Nanobody design against an XMAP215/Dis1/CLASP TOG domain

The target is a TOG domain-containing protein of the XMAP215/Dis1/CLASP family, from Pancrustacea.

Target sequence: MEEDTEYKKLPIDERCVHKLWKARVSGYEDAAKLFRQIDEEKSPEWNKYLGLIKKFVVDSNAMAQEKGLEAALVYIENAGCAGKTVGDVMPGIV

Starting nanobody, numbered sequentially along the chain: QVQLVESGGGLVQPGGSLRLSCVASGFTVSDSAMNWFRQAPGKEREFVAGVRRLLPKTYYADSVKGRFTVSRDDAKNTVYLQMNSLKPEDTGVYYCKRRVIGEPEALWGQGTQVTVSS

Here is the predicted structure of the unmutated complex.
Amino acid sequence: MEEDTEYKKLPIDERCVHKLWKARVSGYEDAAKLFRQIDEEKSPEWNKYLGLIKKFVVDSNAMAQEKGLEAALVYIENAGCAGKTVGDVMPGIV
Amino acid sequence: QVQLVESGGGLVQPGGSLRLSCVASGFTVSDSAMNWFRQAPGKEREFVAGVRRLLPKTYYADSVKGRFTVSRDDAKNTVYLQMNSLKPEDTGVYYCKRRVIGEPEALWGQGTQVTVSS
């Protein structure tokens, strides 16, 4: 079945929780790029993802889970608020 | 006292190469995530390349993939950025940045100027 690619127009955070696993992969890949680009640890942009990061590492699709883990690792290394979510993420990293 | 000192910048023709160094003092480079950023005149600082500490991996901005290589020499406590096939668009001040998980602030170097011009 040819997949709907309209999700590419959605914001990163919406793609990361989308029903389609390919949309979640797209969201995770762009989230990782964003997290590397944010050069300020106290940027309010980090808070947008604070409650979502724990879901990245437990994605039910194997390919999406790999990309979600990647984005989560970049997040916790770069966000000043990462201490609030490290305990939620670490079980999924190992 | 912790610090980062970048060096190796200079003037180079398009298509040329430079290797930047970021020498660390007061900590071991392998204990941190180490990133390179650059800032062109009149533009915002942008990510170039880096090495993640946790489950180590290297990353590159799309604009430099295949041309730049980030590496680390633990014996010299130094991070390198090998820049090949340089373009005028690569001109800017290059900074290295240290991140430690849970720390509220990063450590930045003072930067080194790279100019790619005929």
């Amino acid at each position: 079945m040819e997949e709907d690619t309209e999700y590419k127009k959605l914001p990163i955070d919406e793609r990361c929780v989308h029903k389609l696993w390919k949309a979640r992969v797209s969201g995770y890949e762009d989230a990782a790029k964003l997290f590397r680009q944010i050069d300020e640890e106290k940027s309010p942009e980090w808070n947008k993802y604070l409650g979502l990061i724990k879901k990245f590492v437990v994605d039910s699709n194997a390919m999406a889970q790999e990309k979600g883990l990647e984005a989560a690792l970049v997040y916790i290394e770069n966000a000043g608020c990462a201490g609030k979510t490290v305990g939620d993420v670490m079980p999924g990293i190992v | 006292q912790v610090q980062l000192v970048e060096s190796g910048g200079g003037l180079v023709q398009p298509g040329g190469s430079l290797r930047l160094s970021c020498v660390a003092s007061g900590f071991t480079v392998s204990d941190s995530a180490m990133n390179w950023f650059r800032q062109a005149p009149g533009k915002e600082r942008e990510f170039v390349a880096g090495v993640r500490r946790l489950l180590p991996k290297t990353y590159y901005a799309d604009s430099v993939k295949g041309r730049f290589t980030v590496s680390r020499d633990d014996a010299k406590n130094t991070v390198y950025l090998q820049m090949n096939s340089l373009k005028p668009e690569d001109t800017g001040v290059y900074y290295c940045k240290r991140r430690v998980i849970g720390e509220p602030e990063a450590l930045w170097g003072q930067g080194t100027q790279v100019t790619v011009s005929s």

All structures and outcomes here are model predictions, and none has been checked by experiment.

1. Q: With the starting design as the current lead, what does I101→R/G102→L do in the binder's CDR3? A: It ranks far worse. I101 rests against target E77, while G102 has no stable contact. The mutant cannot be placed reliably on the target. Arginine might seem a match for glutamate, but a longer side chain and the loss of a flexible glycine could each disturb the loop.

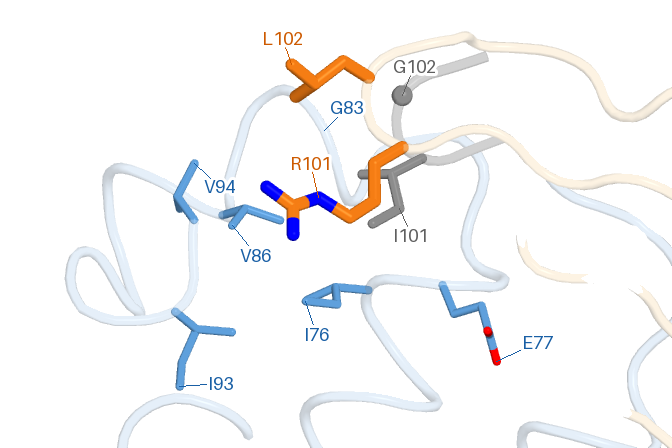
I101→R/G102→L near target I76, E77, G83 and V86, with old side chains in gray, new ones in orange and target residues in blue. Dashes in these pictures mark polar contacts in a single prediction; the description keeps to bonds found in a majority of the models.

2. Q: How does R52→Y/Y59→T in CDR2 compare? A: It underperforms in silico. Y52 still lies against target L73 and E77 but lacks arginine's salt bridge to E70. The small T59 keeps a hydrogen bond to target E70 and gives up tyrosine's packing on R36, E70 and V74. The binder shifts, and framework contacts with target Q37 and D39 are lost, which may outweigh new CDR3 bonds.

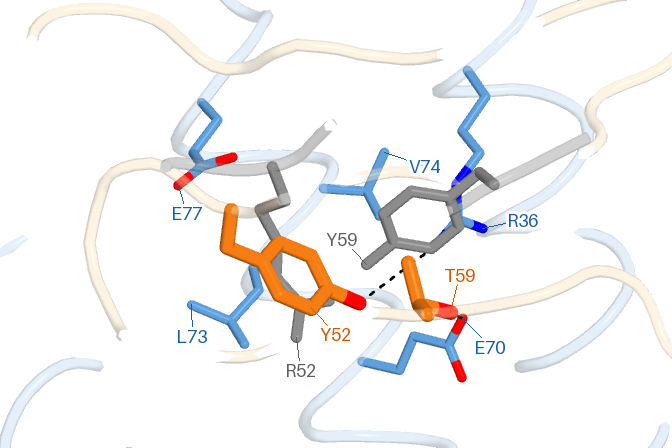
R52→Y/Y59→T with target R36, E70, L73, V74 and E77.

3. Q: What about R53→K/L54→F, also in CDR2? A: Predicted binding is reduced. Both original residues form backbone hydrogen bonds with target E77, and neither replacement does, although F54 still touches target L73. Binder R52, K57 and Y59 lose their polar links to target E70, and R52 ends up pairing with E77, close to the like-charged target R36. Loop geometry seems to matter here.

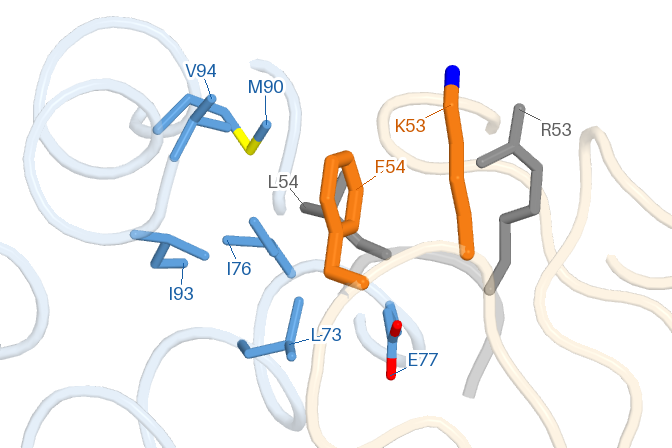
R53→K/L54→F beside target L73, I76 and E77.

4. Q: How does Y59→F/I101→R fare? A: The mutant ranks far worse, with no dependable binding arrangement. Phenylalanine lacks the hydroxyl through which Y59 bonds to target E70, and arginine again replaces the hydrophobic contact of I101 with target E77. Either edit could be responsible.

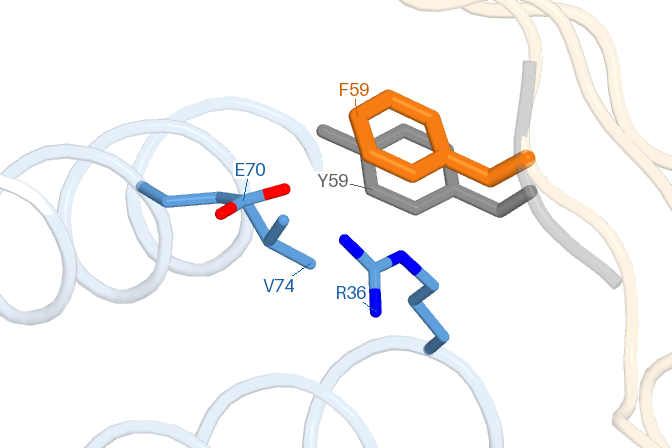
Y59→F with target R36, E70 and V74.

5. Q: What follows from K97→L/R99→L in CDR3? A: The pair is predicted to impair binding severely. Both original residues form salt bridges with target E41, and they hydrogen-bond to the target backbone, K97 at D39 and R99 at E77. Leucine side chains can do neither, which plausibly explains why no convincing complex emerges at this acidic patch.

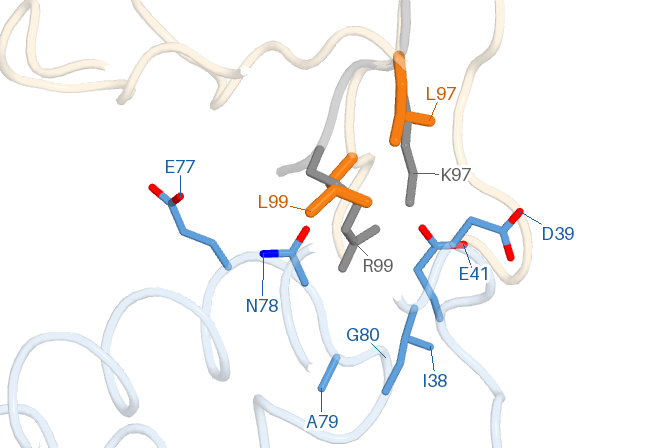
K97→L/R99→L laid onto the earlier design's pose, near target D39, E41, E77 and N78.

6. Q: What is the effect of N35→P/Y59→F? A: It underperforms badly in silico, and its placement is uncertain. N35, in CDR1, only grazes target N78, but proline removes a backbone hydrogen-bond donor and could distort the nanobody's strand. F59 again lacks the hydroxyl that binds target E70.

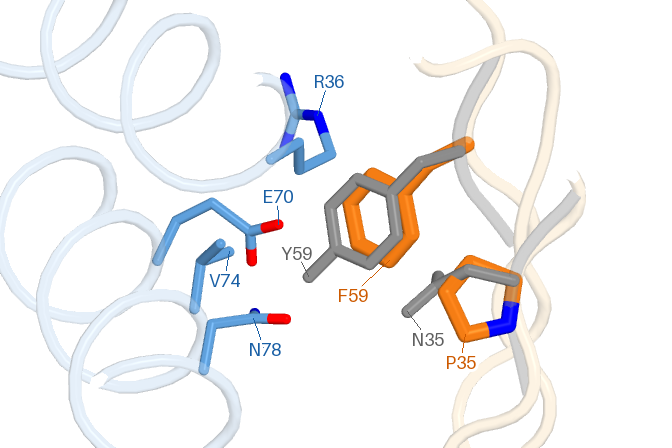
N35→P/Y59→F overlaid on the earlier design's pose, with target R36, E70, V74 and N78.

7. Q: Where does K57→R/E103→S rank? A: It ranks worse. In CDR2, R57 reproduces lysine's packing and salt bridge with target E70. Position 103 in CDR3 stays at the fringe, near target G80. Binder L54 and I101 even add contacts with target E77 and I76, respectively, so the contacts do not explain the decline.

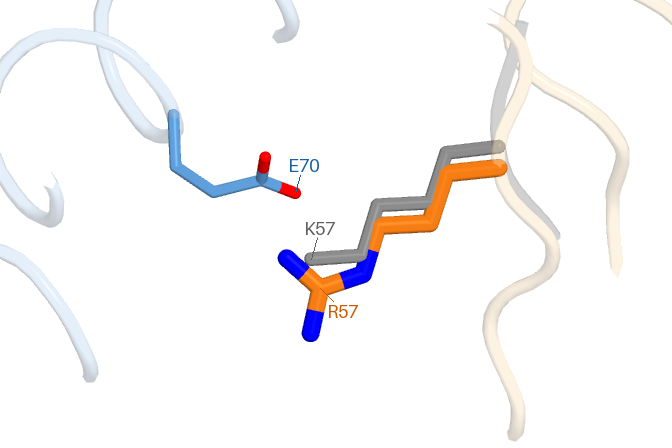
K57→R next to target E70.

8. Q: And K57→R/E105→P? A: Predicted binding is reduced. R57 again pairs with target E70, and P105 in CDR3 only brushes target E41, much as glutamate does. Binder A106 gains a backbone hydrogen bond to target E41, but K97 loses its salt bridge there. Proline may be reshaping the loop, though the arginine could also contribute.

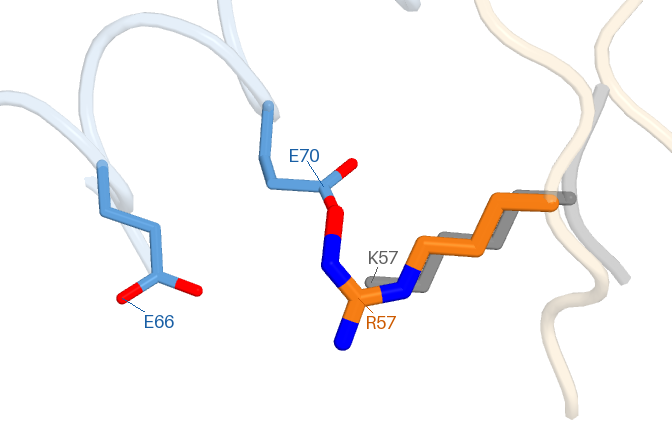
K57→R with target E66 and E70.

9. Q: What does I101→L/E105→Q do in CDR3? A: This mutant ranks below the current lead. Moving the side-chain branch switches the packing of residue 101 from target E77 to I76, while binder L54 gains contact with E77. Q105 remains marginal, near target E41 and K42. These small changes offer no clear explanation.

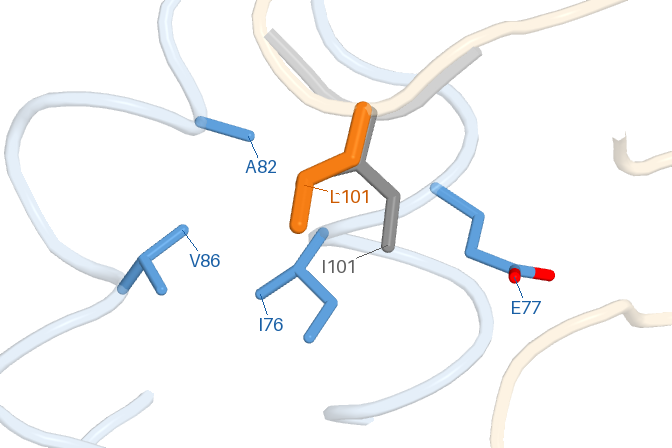
I101→L among target I76, E77, A82 and V86.

10. Q: How does R52→Y/Y59→Q compare? A: It outperforms the starting design in silico and becomes the current lead. Y52 gives up arginine's salt bridge to target E70, lies against E77 and hydrogen-bonds to N78. Q59 trades tyrosine's broad contact for packing and a hydrogen bond with target R36. Binder N35 now bonds to target N78 and L55 makes a backbone bond with E77, although K57, K97 and R99 lose polar contacts. Mutant 2 differs only at position 59, so glutamine beats threonine alongside Y52, perhaps because it can reach target R36.

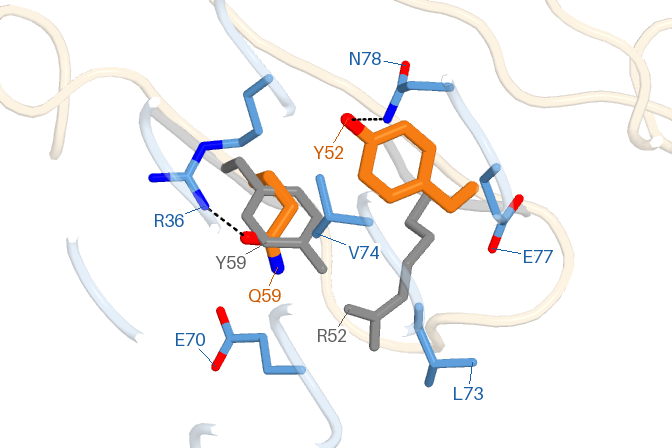
R52→Y/Y59→Q with target R36, E70, L73, V74, E77 and N78.

11. Q: What happens with L54→W/L55→F in CDR2? A: Predicted binding is greatly reduced. Both leucines sit against target L73 and make backbone hydrogen bonds with E77. The aromatic version finds no credible fit, suggesting that the rings may be too bulky for the loop to settle against this helix.

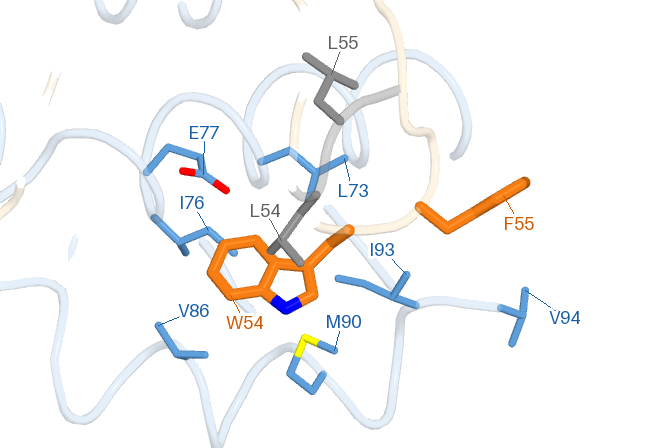
L54→W/L55→F near target L73, I76, E77 and V86.

12. Q: How does R53→H/E105→N fare? A: It ranks better, and both edits join the current lead. H53 preserves the backbone hydrogen bond to target E77, and N105 stays at the margin by target E41. Binder A33 regains contact with target E77, and K57 recovers its E70 salt bridge, though close to the positive target K67. R99 loses its salt bridge to target E41. The benefit may be indirect and cannot be assigned to either edit.

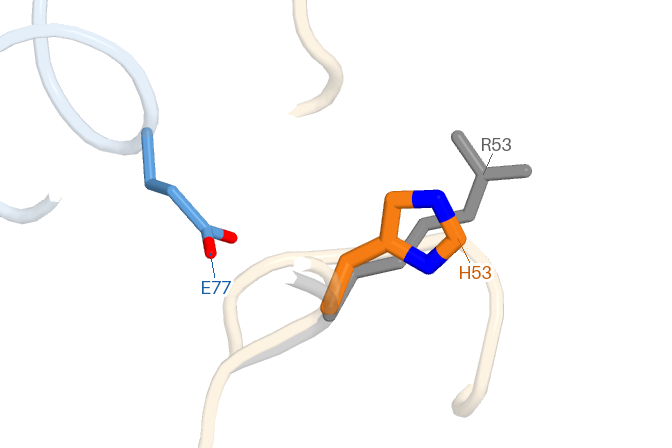
R53→H beside target E77.

13. Q: What is the result of Y52→R/I101→L? A: It underperforms the current lead in silico. R52 restores the salt bridge to target E70 but loses tyrosine's contacts with V74 and N78. Binder N35 also lets go of target N78, and A33 and L55 lose contacts with E77. L101 touches the same target residues as isoleucine, I76, E77 and V86, so position 52 is the likelier cause.

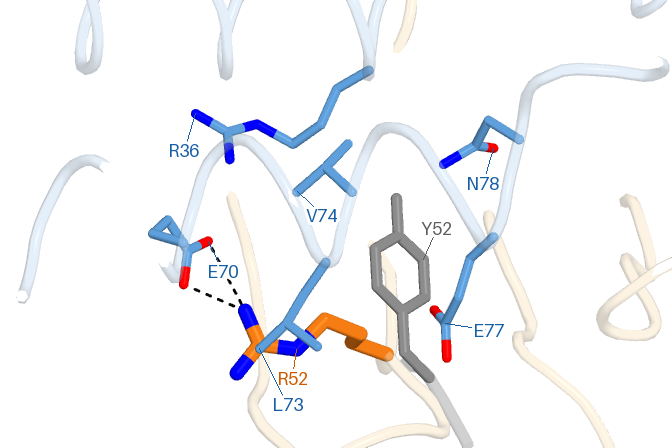
Y52→R with target R36, E70, L73, V74, E77 and N78.

14. Q: What about Y52→K/G102→Q? A: It ranks far worse, and the model cannot settle on a complex. Lysine lacks the ring that Y52 lays against target V74 and E77, and the hydroxyl that bonds to N78. G102 only skims target G83, but a side chain there could crowd or stiffen CDR3.

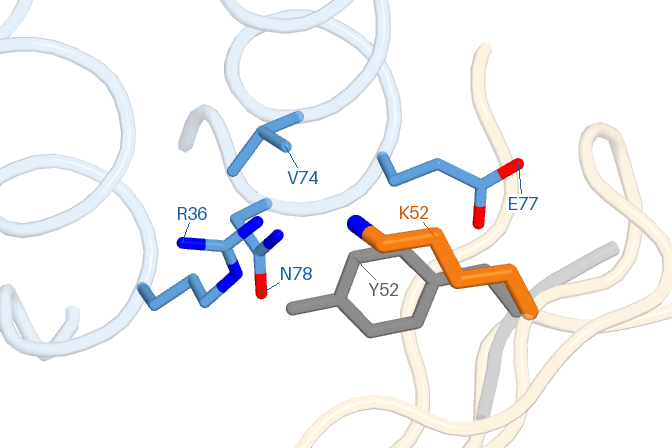
Y52→K near target R36, V74, E77 and N78.

15. Q: Where does L54→R/R99→I land? A: Predicted binding falls steeply, with no trustworthy placement. Arginine puts a charge where L54 meets the hydrophobic target L73. Isoleucine removes the long, polar R99 side chain, which lies along target E41 and bonds to the A79 backbone. Both are plausible costs.

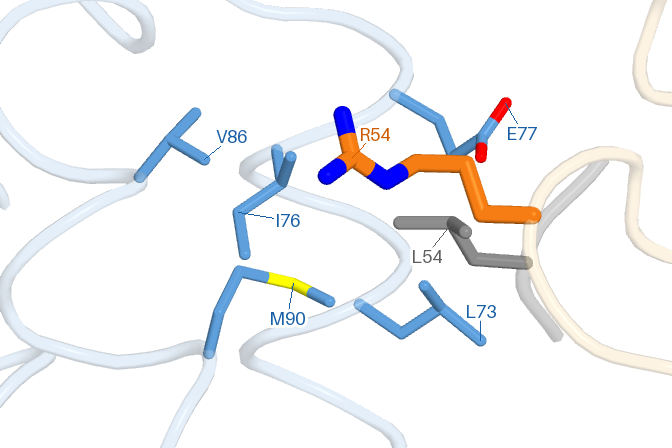
L54→R near target L73, I76, E77 and V86.

16. Q: How does L55→M/R99→L compare? A: It ranks far below the current lead and has no well-defined position on the target. Methionine is a fairly mild substitute for L55, which packs against target E70 and L73. Leucine cannot supply the hydrogen bond from R99 to the target A79 backbone. Together with mutants 5 and 15, this casts suspicion on losing R99, though it is never edited alone.

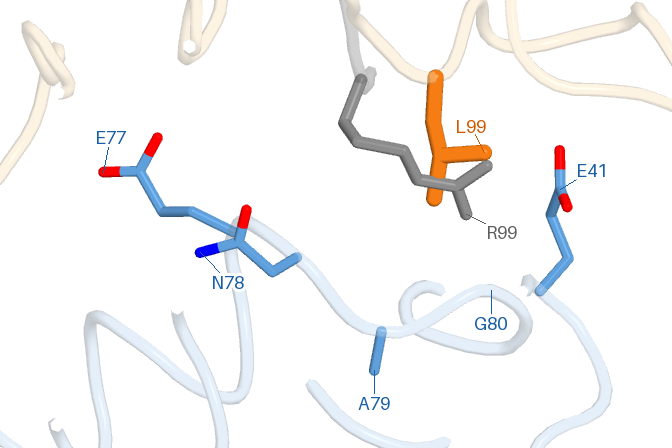
R99→L superimposed on the earlier design's pose, with target E41, E77, N78, A79 and G80.

17. Q: What does H53→S/L54→R do? A: It is predicted to impair binding heavily, and no reliable complex results. Serine could in principle keep the backbone bond that H53 makes with target E77. Arginine again replaces the leucine facing target L73, making it the more obvious suspect.

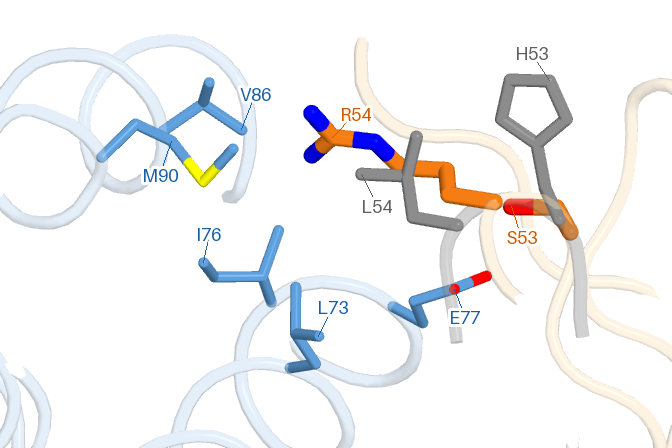
H53→S/L54→R laid onto the earlier design's pose, near target L73, I76 and E77.

18. Q: What is the effect of Y52→A/H53→Y? A: The mutant ranks far worse, and where it would sit is unclear. Alanine is too short to cover target V74 and E77 and has no side-chain group to bond with N78. A larger ring at 53 might also disturb that residue's backbone bond to target E77.

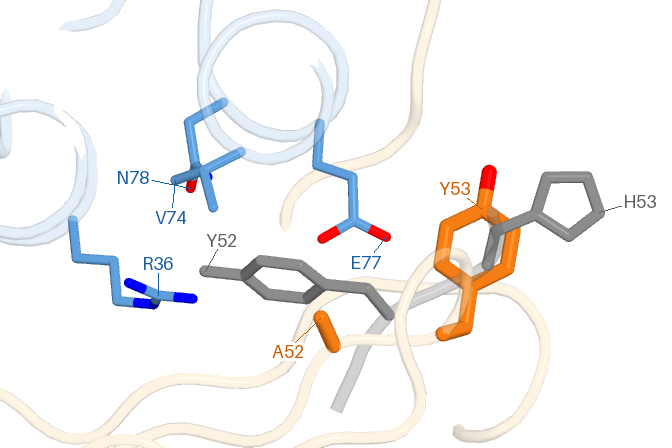
Y52→A/H53→Y with target R36, V74, E77 and N78.

19. Q: How does L54→I/L55→F fare? A: It underperforms by a wide margin in silico. Both residues keep their backbone bonds to target E77. I54 loses leucine's contact with target L73, while F55 retains E70 and L73 and adds V74. Binder Q59 loses a hydrogen bond to target E70, and K57 moves away from the like-charged target K67. These modest changes do not account for so large a drop.

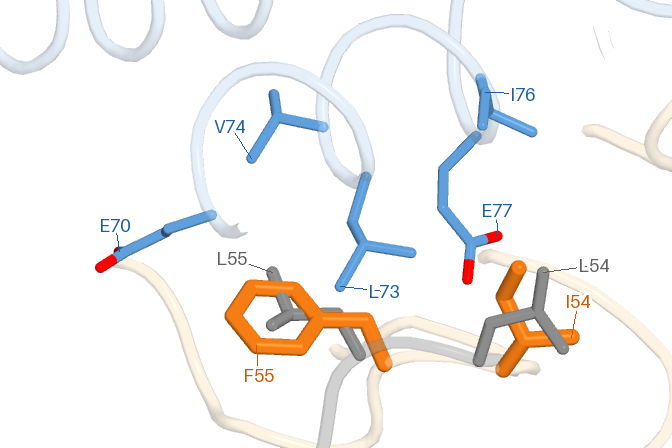
L54→I/L55→F with target E70, L73, V74, I76 and E77.

The best design overall is mutant 12, carrying R52→Y/R53→H/Y59→Q/E105→N. It ranks far better than the start, and its predicted interface is moderately confident.

Final sequence: QVQLVESGGGLVQPGGSLRLSCVASGFTVSDSAMNWFRQAPGKEREFVAGVYHLLPKTQYADSVKGRFTVSRDDAKNTVYLQMNSLKPEDTGVYYCKRRVIGEPNALWGQGTQVTVSS

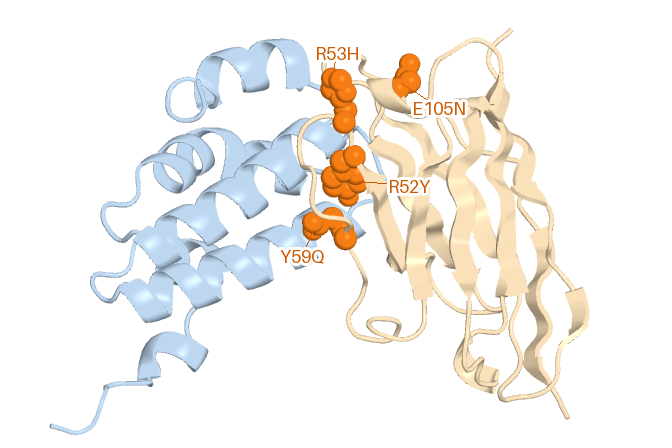
The final complex, with the target in pale blue, the binder in pale orange and side chains that differ from the start as orange spheres.

The predictions favor a binder whose CDR2 fits closely along the target helix from E70 to N78. Binder positions 53 to 55 make backbone hydrogen bonds with target E77, with histidine at 53 and leucines at 54 and 55 covering target L73. Tyrosine at 52, which joins binder N35 in bonding to target N78, is favored when paired with glutamine at 59, whose amide links target R36 and E70. K57 supplies a positive charge for target E70.

In CDR3, the predictions favor a long hydrogen-bond donor, R99, by target E41 and A79, and a hydrophobic I101 against target I76, E77 and V86. The unedited framework completes the interface: binder F37, R45 and W108 meet target D39, F47 lies on target R36 and Q37, and D62 pairs with target K33.

Because edits always come in pairs, the cautions are provisional. The predictions disfavor aromatic rings at binder positions 54 and 55, arginine at 54, 57 or 101, aliphatic replacements for R99, phenylalanine or threonine at 59, proline at 35 or 105, and replacing Y52 or G102. Although the target site is rich in acidic residues, added positive charge brings no predicted gain in these mutants, and close packing with well-placed hydrogen bonds appears to matter more.